# Designing a minibinder for a CBS domain-containing protein

The target is a CBS domain-containing protein from Bacillales.

Target sequence: MKSVKDIMTSDVSVCRTDDCLSDAASLMKQKNIGAVPVCDTQGNLMGMVTDRDLVIRGYADKRPDSAPLQQVMSDHLFHCTPECSLEEASRIMAEHQVRRLPVVENGQLMGIISLGDLSTEEMSDEAAGEALQDISERPELH

Starting binder sequence: SRFIDPDYHTDAELEEYDEIFAAHIAELRAEMTPENRAETEAHIAQKEEMREDIREILARNAARR

In silico complex, binder last:
Amino acid sequence: MKSVKDIMTSDVSVCRTDDCLSDAASLMKQKNIGAVPVCDTQGNLMGMVTDRDLVIRGYADKRPDSAPLQQVMSDHLFHCTPECSLEEASRIMAEHQVRRLPVVENGQLMGIISLGDLSTEEMSDEAAGEALQDISERPELH
Amino acid sequence: SRFIDPDYHTDAELEEYDEIFAAHIAELRAEMTPENRAETEAHIAQKEEMREDIREILARNAARR
């Protein structure tokens, strides 16, 4: 039985709480990502900042590029644990309409799992399920 | 590489972002001083790149219609 820790991305690019809007924008562009975790110096997850957060909460509110990410980040986080099942992670993403879910243990960021990660694992499980499905197809009663 | 996720935003949202960047660039130019010129120009250039990315996404979306 696979859990989130088995497939998550553990080498996660993060910002710190005292990084500024332009730092987050640069990291997003450099890594081609639309959301970045924000951690403290101890590795505790403090929030998430998205491309939309930077534009709407940052630039539209006329914050300088040097403003700290704390002013714009989302601190109402939806997350899971490393032991979380893939089904539960999928449910959280669907319920809250997020494409990425931070994986947190004891407040610390351990990794990120994406909707794409779950889709890839579902395809592998579906192949195994197809084989089992063929075995269980027995004479029809029609 | 893009700052703005090409598949997460509506065209209306992308157009709104582009207008926000245009307004911010105008403010940065108005506030530029000899002391902050290099930093301010870098921030303007970054936002101009973001606007170019938005235009490319909008053009892609229009072609898909």
């Amino acid at each position: 039985m696979k859990s989130v820790k088995d497939i998550m991305t553990s080498d996660v690019s993060v910002c710190r709480t005292d990084d500024c809007l332009s730092d987050a924008a640069s990291l997003m562009k450099q890594k081609n990502i639309g959301a970045v975790p924000v951690c403290d110096t101890q590795g505790n997850l403090m929030g998430m900042v998205t491309d939309r957060d930077l534009v709407i909460r940052g630039y539209a509110d006329k914050r300088p590029d040097s403003a700290p990410l704390q002013q714009v980040m989302s601190d109402h986080l939806f997350h899971c644990t490393p032991e979380c099942s893939l089904e539960e992670a999928s449910r959280i993403m669907a319920e809250h309409q997020v494409r990425r879910l931070p994986v947190v243990e004891n407040g610390q960021l351990m990794g990120i799992i994406s909707l794409g990660d779950l889709s890839t694992e579902e395809m592998s499980d579906e192949a195994a399920g197809e084989a089992l499905q063929d075995i269980s197809e027995r004479p029809e009663l029609h | 590489s893009r700052f703005i996720d090409p598949d997460y935003h509506t065209d209306a949202e992308l157009e709104e972002y582009d207008e926000i960047f245009a307004a911010h660039i105008a403010e940065l130019r108005a506030e530029m001083t000899p002391e902050n010129r290099a930093e301010t120009e870098a921030h303007i250039a970054q936002k101009e790149e973001m606007r170019e990315d938005i235009r490319e996404i909008l053009a892609r979306n229009a072609a898909r219609r």

Nothing here was measured: all structures and binding effects are computational predictions.

## The binder's N-terminal loop

Problem 1. Is a variant with R2L and Y8F expected to keep, gain or lose binding to the target?

Solution. It is likely to lose binding, so the starting sequence remains the working design. Binder Arg2 makes a backbone hydrogen bond to target Asn32, whereas Leu2 only brushes that area. Phe8 lacks the hydroxyl of Tyr8 but still rests against target Arg99 and adds a backbone hydrogen bond to it. The lost bond at position 2 is a plausible cause, though the mutations are not tested apart.

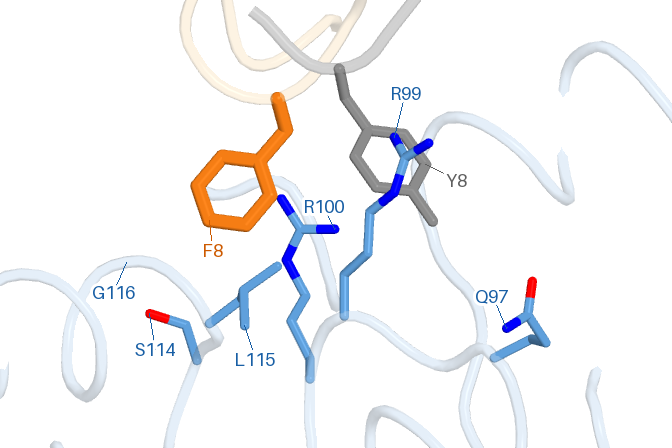
Y8F near target Arg99, Arg100 and Leu115, with the old side chain gray, the new one orange and target residues blue. Here and below, any dashes link polar atoms that lie close in one sampled model; the text counts only contacts that most of the models share.

Problem 2. Would F3L hurt how this binder sticks to the target?

Solution. Yes, it is predicted to hurt, and Phe3 stays. This binder ring lies against target Ala25, Met28, Asp51, Leu54 and Val55. Leucine keeps Ala25 and Met28 and picks up target Lys29, but loses the rest. It is probably too small to span this largely nonpolar patch.

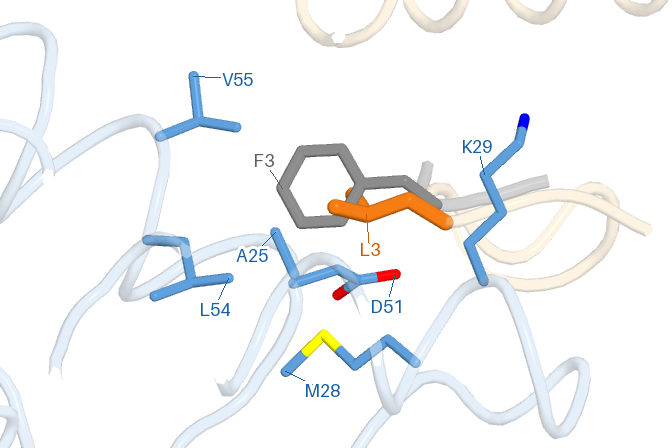
F3L among target Ala25, Met28, Lys29, Asp51, Leu54 and Val55.

Problem 3. True or false: relative to the working design, D7I would favor binding.

Solution. False; predicted binding is about the same, and the mutation is not kept. Binder Asp7's backbone hydrogen bond to target Arg99 gives way to nonpolar contact with target Ile135. Elsewhere, binder Ser1 loses its backbone bond to target Lys29. The gains and losses may simply cancel.

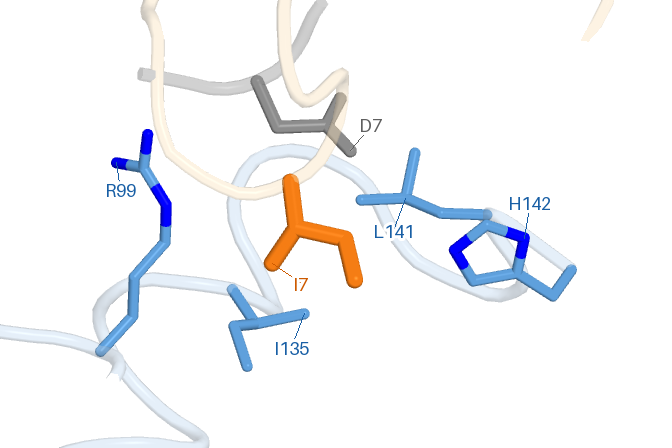
D7I with target Arg99, Ile135, Leu141 and His142.

## The helices and the adjoining loop

Problem 4. With E16R and H43Y together, should we expect binding to hold, rise or fall?

Solution. It is predicted to rise greatly, and both mutations enter the working design. In the binder's first helix, Glu16 only grazes target Ile56, and Arg16 finds no lasting partner. In the second helix, His43 touches target Asp65, while the larger Tyr43 also reaches target Ser22. Binder Gln46 gains a hydrogen bond and packing with that serine, and binder His9 settles against target Arg52. A better fit around Ser22 is a reasonable explanation, but the charge reversal at position 16 may also contribute.

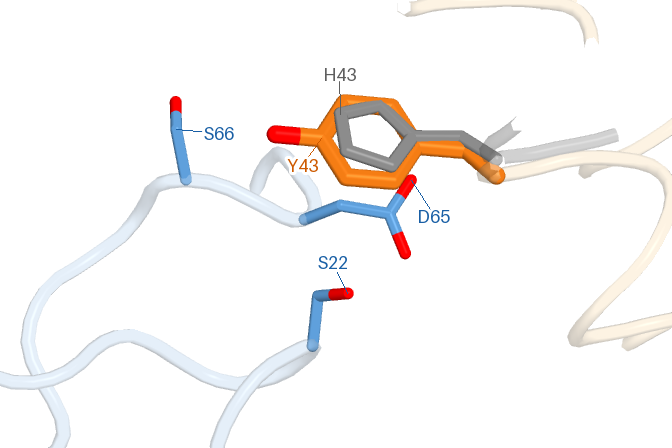
H43Y beside target Ser22, Asp65 and Ser66.

Problem 5. Would H9D with K47L weaken the binder's hold?

Solution. Yes, severely, by prediction, and the pair is discarded. Binder His9 hydrogen-bonds to target Asp51 and touches Arg52, while binder Lys47 lies along target Tyr59 and forms a salt bridge with Asp65. The variant cannot be placed reliably, so its contacts are unknown. Putting a carboxylate beside Asp51 and taking a positive partner from Asp65 could each be costly.

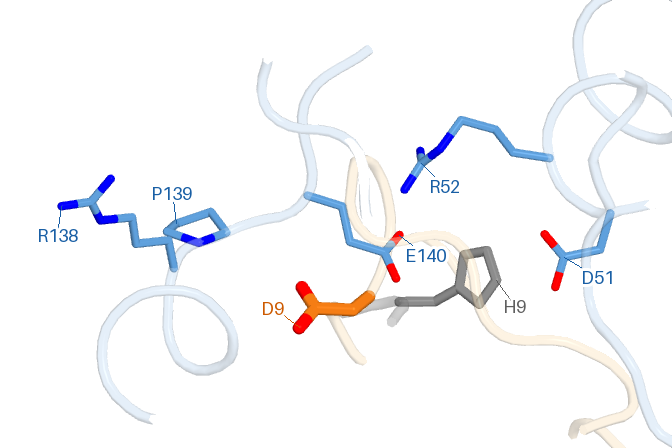
H9D, with the variant laid onto the earlier design's pose, near target Asp51, Arg52 and Glu140.

Problem 6. True or false: Y17L would improve on the working design's binding.

Solution. False; it is predicted to disfavor binding strongly, so Tyr17 stays. From the binder's first helix, this tyrosine hydrogen-bonds to target Arg52 and covers Val55 and Ile56. No dependable arrangement emerges with leucine, which suggests that a nonpolar side chain without tyrosine's reach and hydroxyl is insufficient.

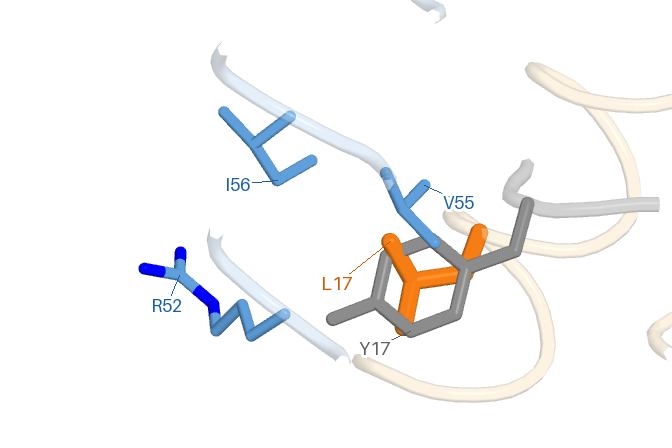
Y17L facing target Arg52, Val55 and Ile56.

## The loop beside target Arg99

Problem 7. Is the variant carrying D7E and Y8L likely to keep, gain or lose binding?

Solution. It is expected to lose binding and is set aside. Neither acid at binder position 7 holds a steady contact in this design. Leu8 retains Tyr8's contact with target Arg99, adds a backbone hydrogen bond to it, and reaches target Arg100 and Leu115. Binder Glu13 gains a salt bridge to Arg99, while binder His9 leaves target Arg52. These changes, mostly gains, do not explain the decline.

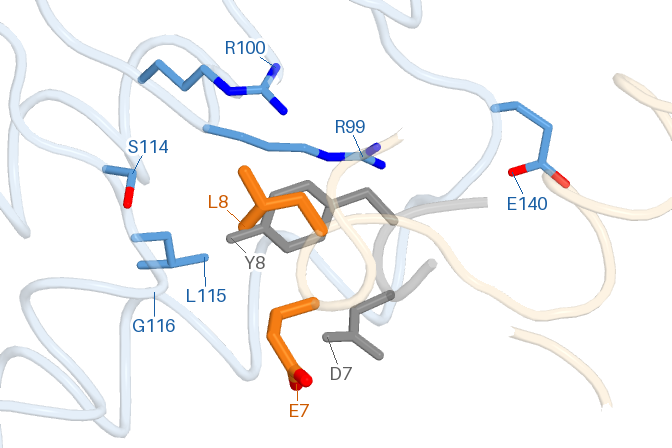
Y8L and D7E near target Arg99, Arg100, Leu115 and Glu140.

Problem 8. Would Y8I hurt the binder's attachment?

Solution. No, it likely has no real effect, and Tyr8 is retained. Isoleucine leans on target Arg99 as tyrosine does, so an aromatic ring seems unnecessary here. Binder His9 again loses its packing with target Arg52, suggesting that this loss alone does not account for the previous step.

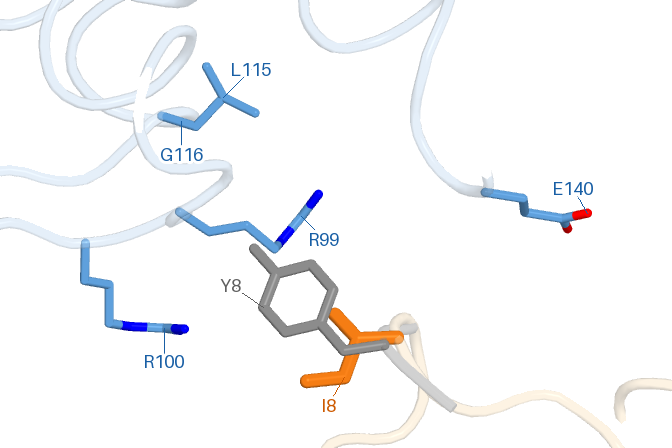
Y8I near target Arg99, Arg100 and Leu115.

## Around the target helix from Asp51 to Ala60

Problem 9. True or false: D5Y together with F21Y would favor binding.

Solution. False; the pair is computed to disfavor it heavily, and neither is kept. Binder Asp5 makes a backbone hydrogen bond to target Asp51 and a salt bridge with Arg100, and binder Phe21 sits against target Val55 and Tyr59. The variant has no trustworthy placement. Losing the charge at position 5 or adding a hydroxyl to the nonpolar contact at 21 could be responsible.

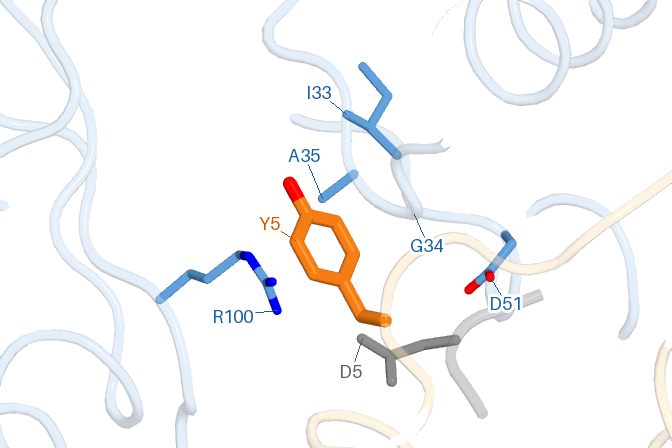
D5Y near target Gly34, Asp51 and Arg100.

Problem 10. What is expected of D5W with Y43P: binding kept, gained or lost?

Solution. A large loss is expected, and the working design stands. Binder Trp5 touches target Asp51 and Val55 but gives up the aspartate's backbone bond and salt bridge. Pro43 keeps target Asp65 and loses Ser22, and binder Gln46 loses a hydrogen bond to that serine. Proline, lacking a backbone NH, may also disturb the helix. The blame cannot be divided between the two sites.

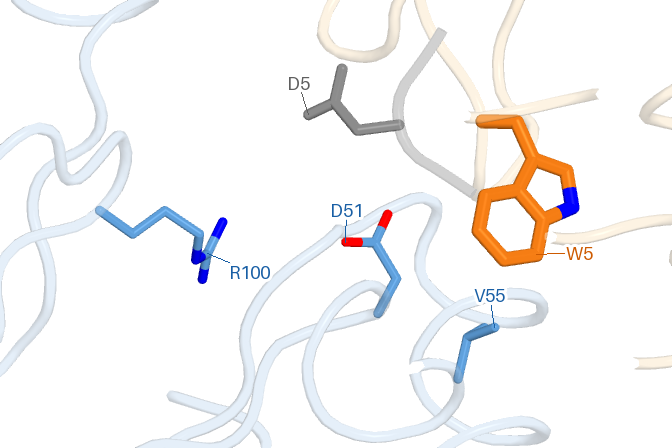
D5W with target Asp51, Val55 and Arg100.

Problem 11. Would I20V make the binder stick less well?

Solution. No, little change is predicted, and Ile20 stays. Valine is one carbon smaller but has the same branching near the backbone, and it still meets target Val55, Tyr59 and Ala60. Binder Arg16 also comes to rest on target Ile56. Isoleucine's extra carbon appears dispensable.

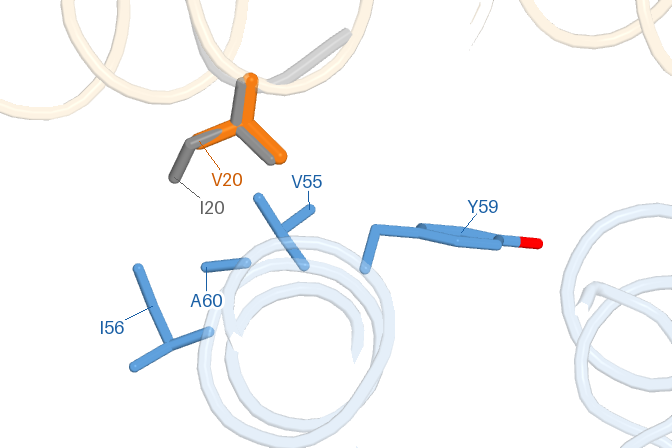
I20V against target Val55, Ile56, Tyr59 and Ala60.

## Across the target helices bearing Lys29 and Tyr59

Problem 12. True or false: compared with the working design, M50Q plus D53E would favor binding.

Solution. False; modelled binding is far poorer, and both are dropped. In the binder's second helix, Met50 only skims target Ala25, and Asp53 forms a salt bridge with target Lys29. The variant's position is too uncertain to show what changes. Glutamine is more polar than methionine and glutamate is longer than aspartate, so either might upset the local fit.

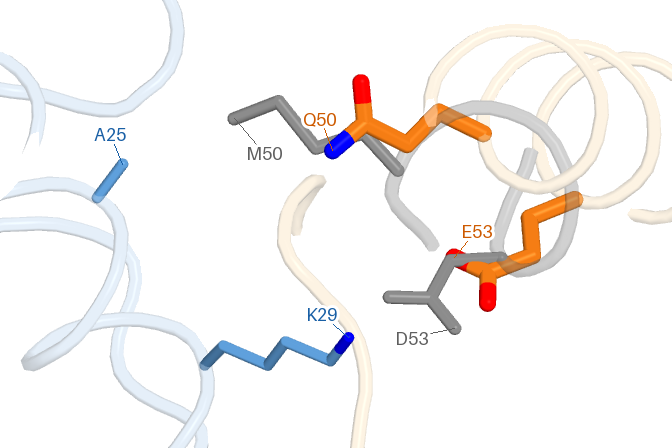
D53E and M50Q beside target Ala25 and Lys29.

Problem 13. Should the I20L variant keep, gain or lose binding?

Solution. It is likely to lose a great deal and is not adopted. Leu20 holds target Ala60 but lets go of Val55 and Tyr59. Binder Ser1 and Arg2 also lose their backbone bonds to target Lys29 and Asn32, although binder Glu27 and Met50 gain packing with target Lys62 and Tyr59. Since valine is tolerated and leucine is the same size as isoleucine, branching near the backbone seems to matter more than bulk.

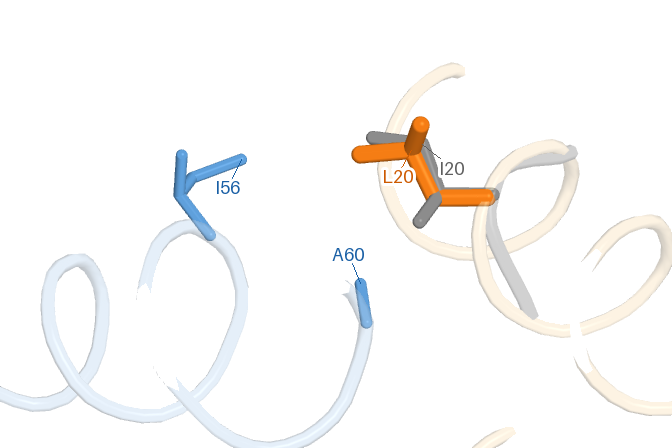
I20L, with the old binder laid onto the new pose, near target Ile56 and Ala60.

Problem 14. Would F3L combined with E13H hurt binding?

Solution. Yes, it is predicted to hurt badly, and neither is carried forward. In the working design, Phe3 contacts target Met28 and Lys29, and Glu13 forms a salt bridge with target Arg52. The variant yields no reliable complex. F3L was already unfavorable alone in an earlier design, and a mostly uncharged histidine would probably forfeit the salt bridge as well.

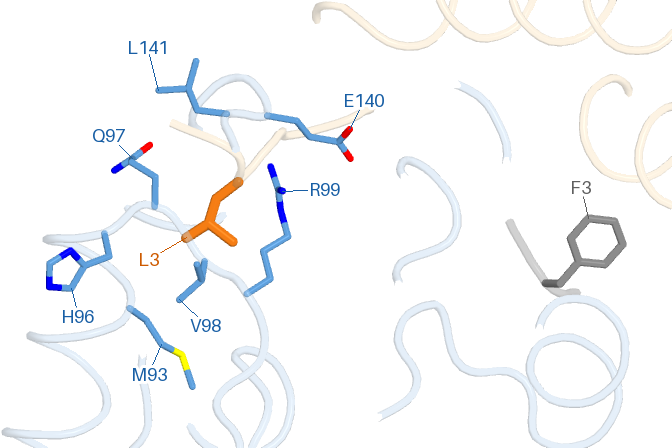
F3L, with the variant laid onto the earlier design's pose, shown with target Met93, His96, Arg99 and Leu141.

Problem 15. True or false: relative to the working design, F21L would favor binding.

Solution. True, by prediction, and Leu21 joins the working design. It keeps phenylalanine's contact with target Tyr59 and gives up Val55. Binder Tyr17 now lies against target Arg52, binder Gln46 meets target Ala25, and binder Glu49 forms a salt bridge with target Lys29. Binder Ser1 loses its hydrogen bonding to Lys29 and its contact with target Asn32. The smaller side chain may let both helices seat more comfortably.

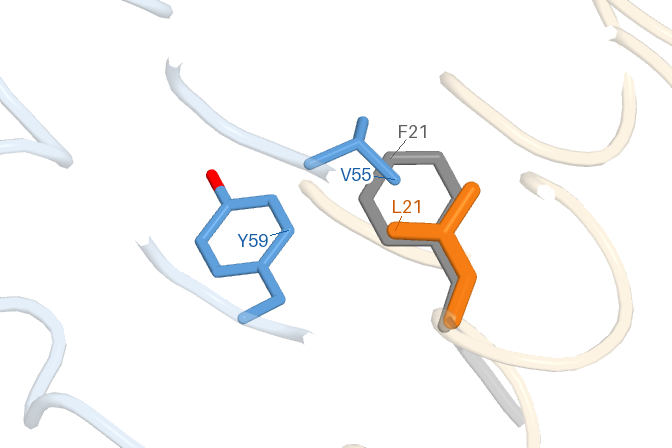
F21L next to target Val55 and Tyr59.

Problem 16. With R2E, is binding expected to hold, rise or fall?

Solution. It is expected to fall, so Arg2 stays. The backbone hydrogen bond to target Asn32 survives, and binder Tyr17 regains a hydrogen bond to target Arg52, so the contacts offer no explanation. Both this variant and the one containing R2L remove a positive charge, which hints at a longer-range electrostatic role.

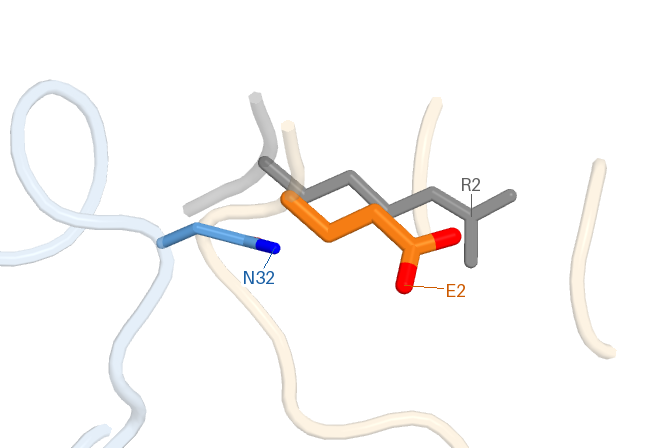
R2E beside target Asn32.

Problem 17. Would Q46L loosen the binder's grip?

Solution. Yes, a large loss is predicted, and Gln46 is retained. This binder glutamine hydrogen-bonds to target Ser22, including its backbone, and to Ser26, while resting on Ala25. Leucine merely touches Ser22. Its side chain can neither donate nor accept hydrogen bonds, which probably leaves the serines without a good partner.

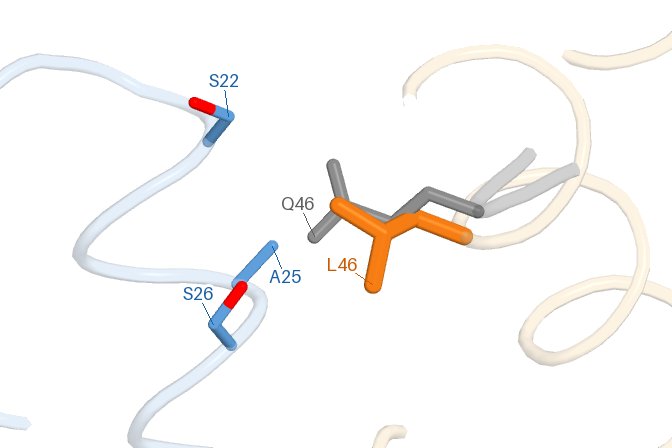
Q46L facing target Ser22, Ala25 and Ser26.

Problem 18. True or false: now that the working design carries Leu21, Y17L would favor binding.

Solution. False; it is again predicted to be far worse and is rejected. Leu17 keeps target Val55 and Ile56 but misses Arg52, amid smaller shifts at binder Ser1, Ile4 and Gln46. In this working design Tyr17 lies against Arg52 without a hydrogen bond, so its value seems to include the ring's reach and flat surface.

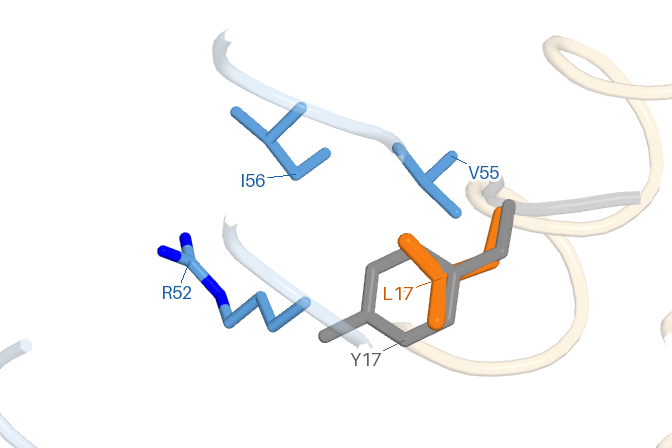
Y17L alongside target Arg52, Val55 and Ile56.

Problem 19. Is a variant with Y8L and I20Y expected to keep, gain or lose binding?

Solution. It is likely to lose heavily, leaving the working design unchanged. Binder Tyr8 contacts target Arg99 and His142, and binder Ile20 nestles among target Val55, Tyr59 and Ala60. Where the variant sits is uncertain. A bulky tyrosine may fit poorly at a site that disfavors even leucine, but Y8L could share the responsibility.

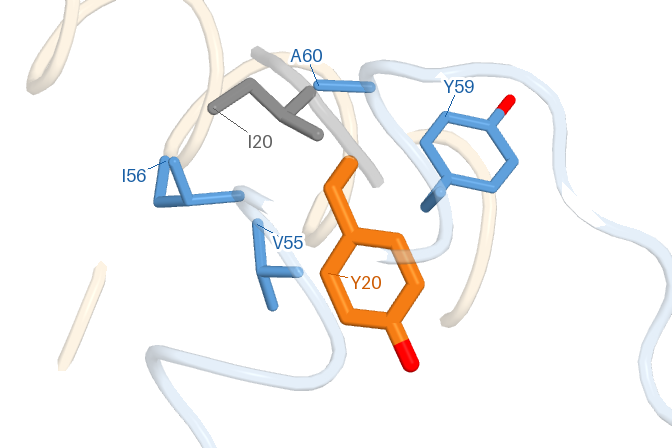
I20Y near target Val55, Ile56, Tyr59 and Ala60.

## The whole interface

The best design comes from step 15 and carries E16R, F21L and H43Y. It is predicted to bind far better than the start, with a confidently modelled interface.

Final binder sequence: SRFIDPDYHTDAELERYDEILAAHIAELRAEMTPENRAETEAYIAQKEEMREDIREILARNAARR

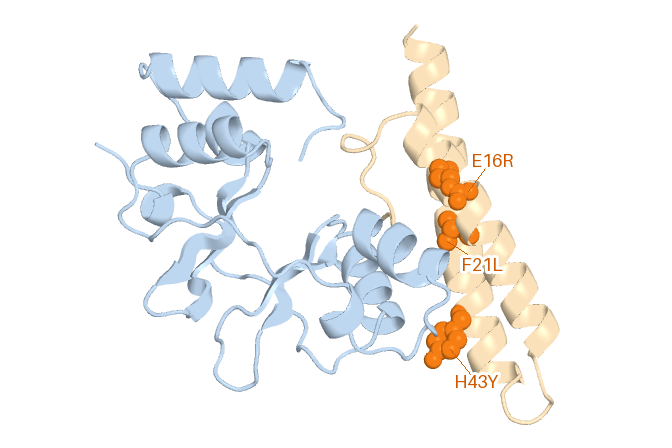
The final complex, with the target pale blue, the binder pale orange and the side chains changed by E16R, F21L and H43Y as orange spheres.

The predictions favor a first binder helix shaped closely to the target surface from Arg52 to Ala60. That means tyrosine at 17, isoleucine or valine at 20, and leucine in preference to phenylalanine at 21. On the second helix, they favor a hydrogen-bonding glutamine at 46 opposite target Ser22 and Ser26. Tyr43 is favored too, though its benefit is seen only together with Arg16. In the binder's loop, they favor phenylalanine at 3 and arginine at 2, while 7 and 8 each tolerate isoleucine.

Paired mutations give weaker support for keeping binder Asp5, His9, Glu13 and Lys47, which meet target Arg100, Asp51, Arg52 and Asp65 respectively, and for leaving binder Met50 and Asp53 alone. The predictions argue against leucine at 3, 17, 20 or 46 and, less certainly, against removing charged partners or placing an acid beside target Asp51.